# Minibinder variants against a Halobacteriales universal stress protein

A phenylalanine on a β-strand marks this site on a Halobacteriales universal stress protein, offering a partner both an aromatic ring and backbone hydrogen bonds. All structures and binding changes here are computed predictions, not measurements.

Target: MTESLRDDRAPGSPSDLETADDHRDTVLVPVGLSDDHRVETLADTAAEVAGMMQASVRVLHVFTPERYERTVESLYRDPDCRPPADEMVRRVDPVRELTAELAPALRSWGMTMDVEGRVGESVSDEVVAAARAADAKRIIVGGRRRTPVGKAVFGSTVQDVLLDAPCPVTFVQDGPGY

Starting binder: RYRLILEGLDPGEPEPRYALLDIDPERREYRLFRVDPEGRATQLPPPDPDHDMWDATSRLGAPDFVTVYPRPLP

The binder has 74 residues, so higher numbers belong to the target, and I flag any lower-numbered target residues. That phenylalanine is Phe171. Binder Val66 and Val68, on strand 5, pair with the backbones of Phe171 and Val169, and loop residue Asp64 continues the pairing to Gln173. From the binder's helix, Trp54 rests against Phe154, Gln159, Leu162 and Leu163.

## 1. Asp52Leu/Phe65Ile

My guess from the prediction is that Asp52Leu/Phe65Ile strengthens binding. Helix position 52 loses its faint contacts, and strand position 65 leaves target Thr45, Glu48 and Val172 to graze Thr170 and Phe171. The binder shifts, with Met53 replacing Trp54 against Phe154 and Leu162, which may explain the gain. This variant becomes the baseline.

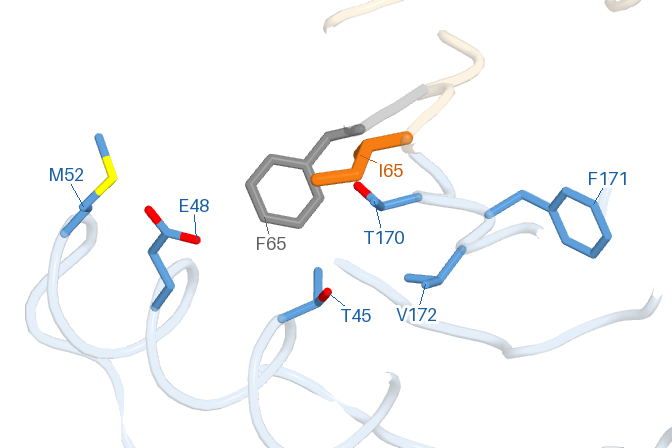
Phe65Ile near target Thr45, Glu48 and Val172, with the old side chain gray, the new one orange and the target blue. Only one of the repeated predictions is pictured each time, with dashes for its possible hydrogen bonds; some don't hold up in repeat predictions, and the text doesn't count them.

## 2. Met53His/Val68Tyr

Following Met53His/Val68Tyr, the complex is predicted to be far less stable. Both original side chains lie against Leu162, where more polar rings may fit poorly. The model cannot place this variant reliably, and the baseline stays.

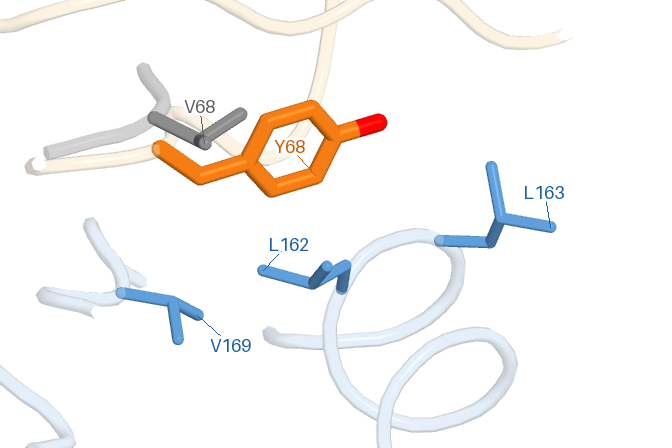
Val68Tyr with target Leu162, Leu163 and Val169.

## 3. Leu4Ile/Met53Asp/Val66Ile/Tyr69Phe

Leu4Ile/Met53Asp/Val66Ile/Tyr69Phe greatly weakens predicted binding. No dependable pose emerges. The three strand swaps are conservative, so I suspect the charge introduced where Met53 meets Phe154 and Leu162, though nothing isolates it.

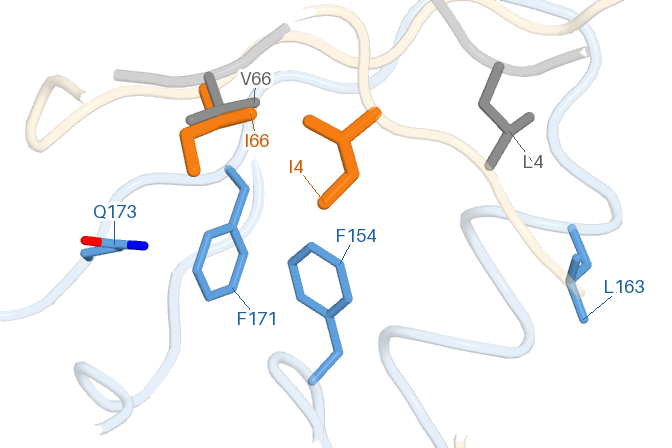
Val66Ile and Leu4Ile with target Phe154, Leu163 and Phe171.

## 4. Met53Tyr/Thr67Trp

For Met53Tyr/Thr67Trp, the computed verdict is a severely impaired binder. Bulky rings replace the flexible methionine and a threonine that hydrogen-bonds to Thr170. Either could be responsible, and the pose is too uncertain to tell.

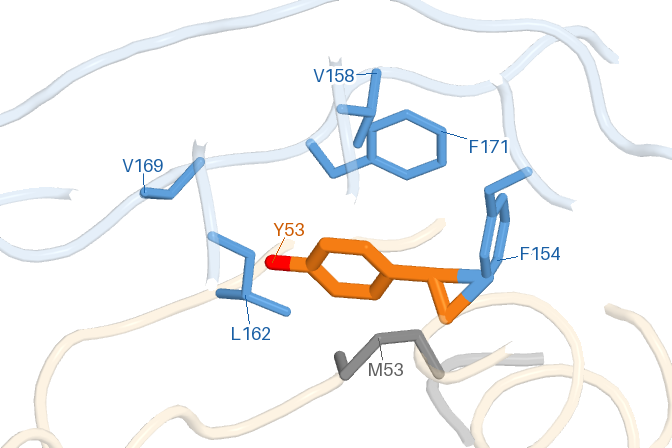
Met53Tyr with target Phe154, Leu162 and Phe171.

## 5. Thr57Ile

I expect Thr57Ile to strengthen binding greatly. On the binder's helix, threonine only brushes Gln173, whereas isoleucine settles against Phe171. Covering that ring with a nonpolar side chain probably supplies the gain, even though Met53 leaves Phe154. The swap joins the baseline.

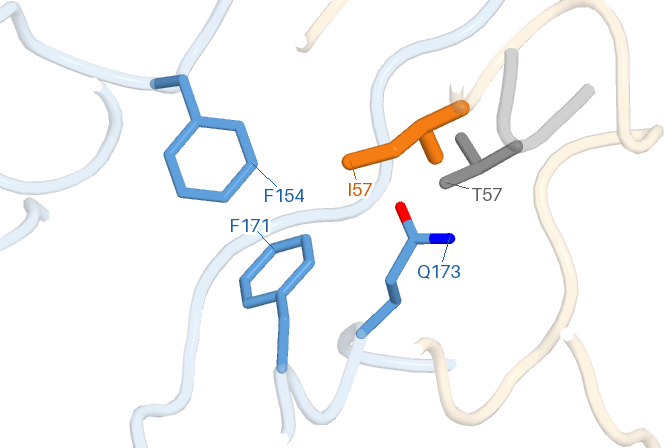
Thr57Ile with target Phe154, Phe171 and Gln173.

## 6. Ile57Glu/Tyr69Pro

After Ile57Glu/Tyr69Pro, the modelled complex is much less stable. Glutamate would bring charge to Phe171, while proline removes the ring lying on Pro168 and could distort strand 5. Without a trustworthy pose, both remain inferences.

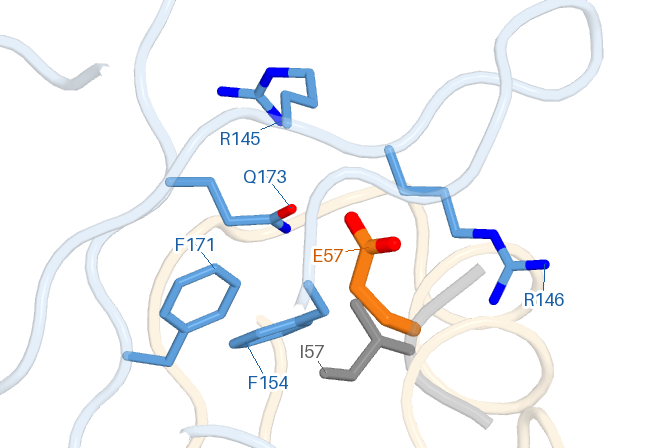
Ile57Glu laid onto the baseline's pose, near target Phe154, Phe171 and Gln173.

## 7. Met53Leu/Trp54Phe

Met53Leu/Trp54Phe weakens predicted binding. Leu53 keeps Leu162 and Leu163 and adds Phe154, but loses the packing and backbone hydrogen bond with Gln159. Phe54 trades Arg146 for Val153. Staying hydrophobic is apparently not enough for this pair.

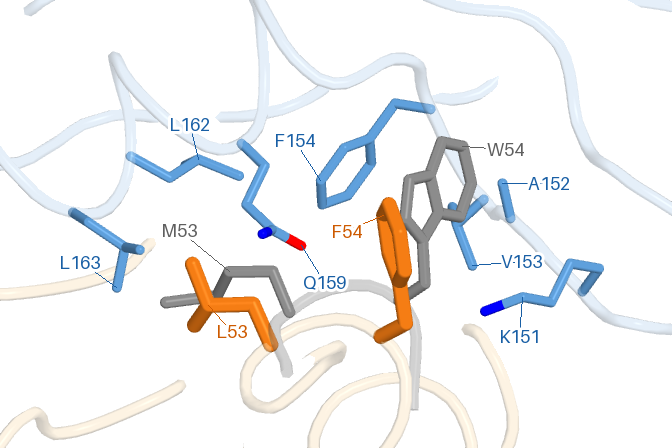
Trp54Phe and Met53Leu with target Val153, Phe154, Gln159 and Leu162.

## 8. Leu4Met/Pro63Trp/Asp64Asn/Pro70Ile

The prediction for Leu4Met/Pro63Trp/Asp64Asn/Pro70Ile is a much poorer binder. The loop keeps its backbone bonds to Gln173, but neutral Asn64 loses the salt bridge to Arg145. Position 70 leaves Cys167 and Pro168, and Met53 leaves Gln159. Met4 gains contact with Leu163, seemingly too little to compensate.

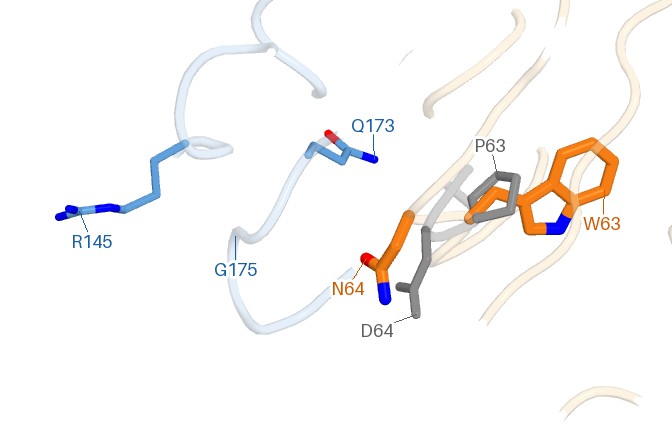
Asp64Asn and Pro63Trp with target Arg145 and Gln173.

## 9. Ala62Gly/Pro70Arg

My reading of the model is that Ala62Gly/Pro70Arg strengthens binding. Gly62 preserves the loop's backbone bond to Arg145. Arg70 gives up proline's contacts with Cys167 and Pro168, and its long side chain hydrogen-bonds to the Leu163 backbone. That bond or a more flexible loop might help, and both swaps carry forward.

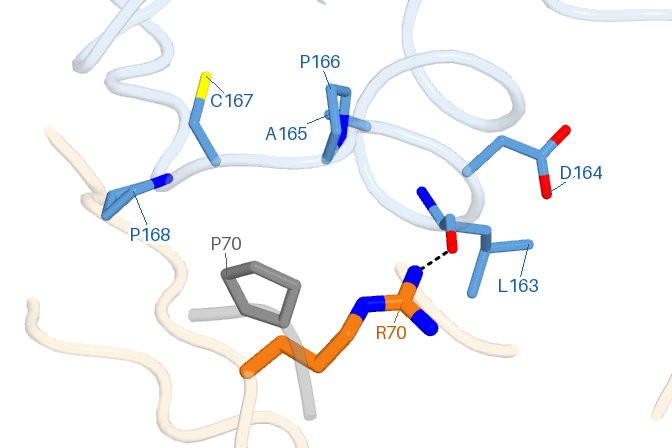
Pro70Arg with target Leu163, Cys167 and Pro168.

## 10. Met53Tyr

With Met53Tyr alone, the complex is predicted to be far less stable. Tyrosine still touches Gln159 but loses the backbone bond to it, along with the Leu162 and Leu163 contacts. Ile57 also comes off Phe171. A rigid ring probably cannot follow the target's helix as methionine does.

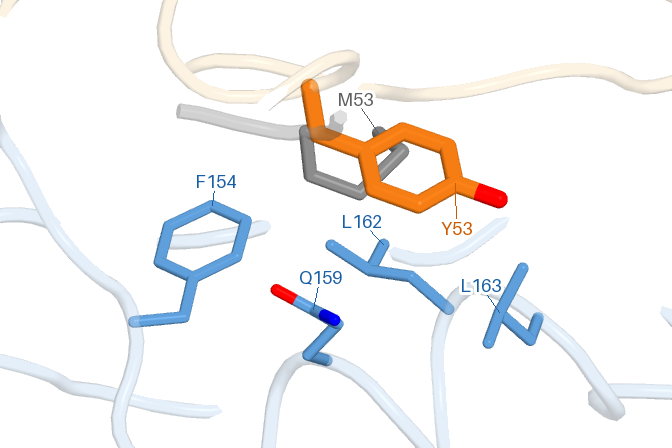
Met53Tyr with target Gln159, Leu162 and Leu163.

## 11. Val66Glu

Val66Glu sharply weakens computed binding. Backbone pairing with Phe171 survives, and glutamate adds a hydrogen bond to Gln173. However, Ile57 loses Phe171, and Trp54 loses Val158 and Gln159. A charge beside this nonpolar patch seems to cost more than the new bond returns.

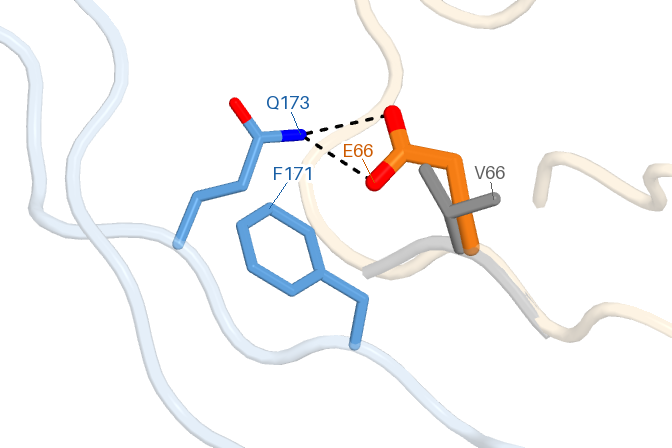
Val66Glu with target Phe171 and Gln173.

## 12. Arg3Ile/Met53Pro/Trp54Glu/Asp64Phe

For Arg3Ile/Met53Pro/Trp54Glu/Asp64Phe, the modelled verdict is a greatly impaired binder. Pro53 loses Leu163 and the backbone bond to Gln159, Glu54 lacks tryptophan's contacts with Val158, Gln159 and Phe171, and Phe64 cannot form the Arg145 salt bridge. Any of these could matter. Position 3 has no lasting target contact either way.

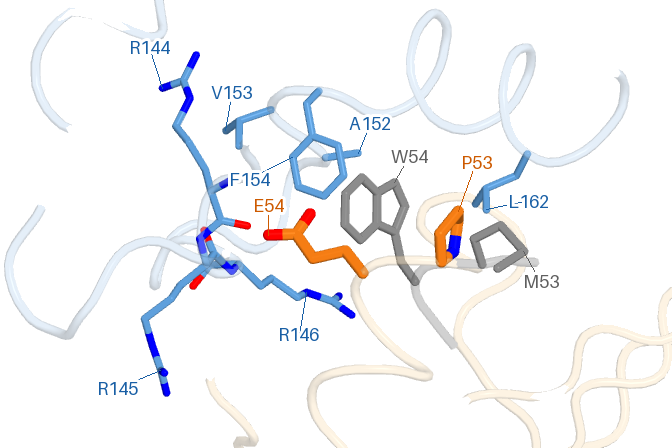
Trp54Glu and Met53Pro with target Arg146, Phe154 and Leu162.

## 13. Trp54Val/Ile57Phe/Gly62Ala/Ile65Gln

I expect Trp54Val/Ile57Phe/Gly62Ala/Ile65Gln to strengthen binding. The binder repositions: the smaller Val54 touches only Phe154, while Phe57 spreads across Ala152, Phe154, Leu162 and Phe171. Ala62 nestles against Arg146 and Ala152, and Gln65 against Thr170 and Val172. Ser58 gains a bond to the Ala152 backbone, and Asp64 a salt bridge to Arg146. Moving the aromatic bulk one helical turn may improve the fit, but no swap is isolated. All four enter the baseline.

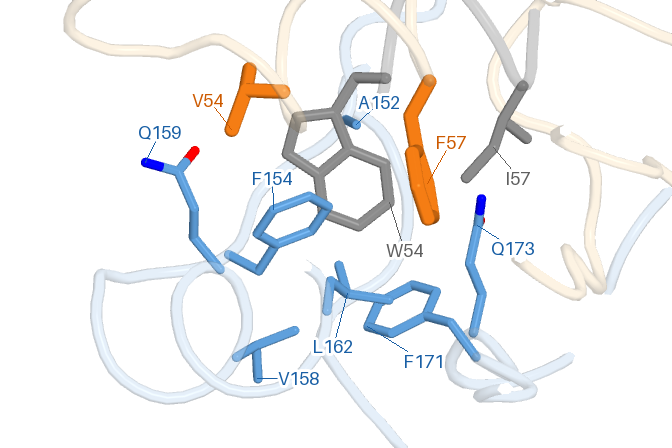
Trp54Val and Ile57Phe with target Ala152, Phe154, Leu162 and Phe171.

## 14. Ser58Gln/Thr67Phe

Following Ser58Gln/Thr67Phe, the computed complex is less stable. Gln58 retains the bond to Ala152, but Phe67 exchanges the Thr170 hydrogen bond for contact with Arg138 and Pro168. The Asp64 salt bridge also disappears, so lost polar pairings are a plausible cause.

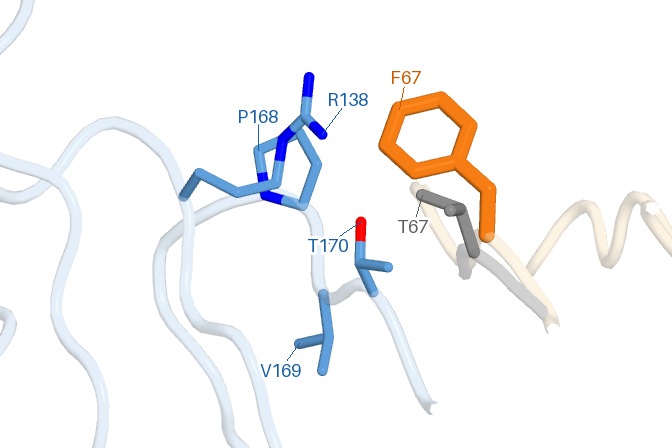
Thr67Phe with target Arg138, Pro168 and Thr170.

## 15. Phe57Asn/Asp64Trp/Val66Phe/Tyr69Glu

Phe57Asn/Asp64Trp/Val66Phe/Tyr69Glu greatly weakens predicted binding. Asn57 keeps only Phe154, Trp64 forfeits the salt bridge, and Glu69 stays on Pro168. Phe66 now reaches Phe154, Leu162 and Phe171, but a ring supplied from the strand apparently cannot offset the losses.

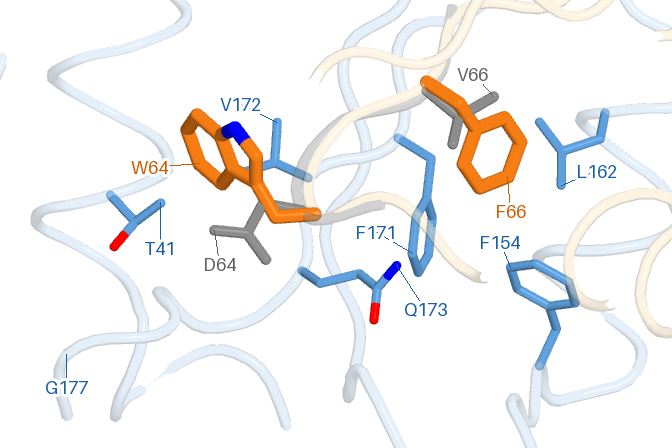
Asp64Trp and Val66Phe with target Phe154, Leu162, Phe171 and Val172.

## 16. Arg40Glu

The prediction for Arg40Glu is a roughly equivalent binder. Neither side chain at this strand 4 position engages the target steadily, which probably explains why reversing the charge matters so little. The baseline keeps arginine.

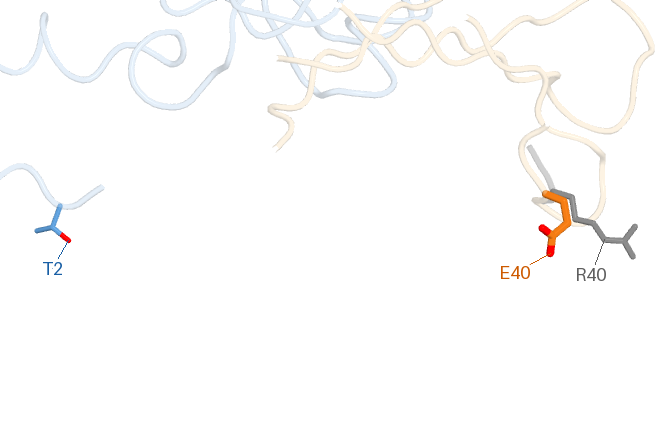
Arg40Glu with target Thr2.

## What this target wants

The best design is variant 13, which builds on variants 1, 5 and 9 and is predicted, with a confident interface, to bind far better than the start.

Final binder: RYRLILEGLDPGEPEPRYALLDIDPERREYRLFRVDPEGRATQLPPPDPDHLMVDAFSRLGAPDQVTVYRRPLP

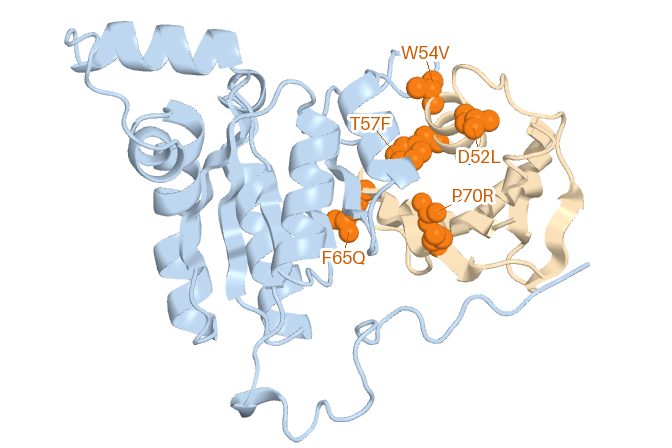
The final complex, with the target pale blue, the binder pale orange and side chains that differ from the start as orange spheres.

The predictions favor backbone pairing from binder positions 64, 66 and 68 to target Gln173, Phe171 and Val169, with a helix covering the nonpolar patch alongside. That helix does best with flexible methionine at 53, against Gln159, Leu162 and Leu163, and a sizeable hydrophobic residue at 57, against Phe171. With phenylalanine at 57, valine suffices at 54.

They also favor keeping valine at 66 and 68 and tyrosine at 69, with polar partners around the patch: Asp64 for a target arginine, Thr67 for Thr170, and Ser58 and Arg70 for the target backbone. These preferences rest mostly on combined swaps and are less certain. The clearest things to avoid are tyrosine at 53 and glutamate at 66, followed more tentatively by other replacements of Met53, polar residues at 57 and bulky rings at 67.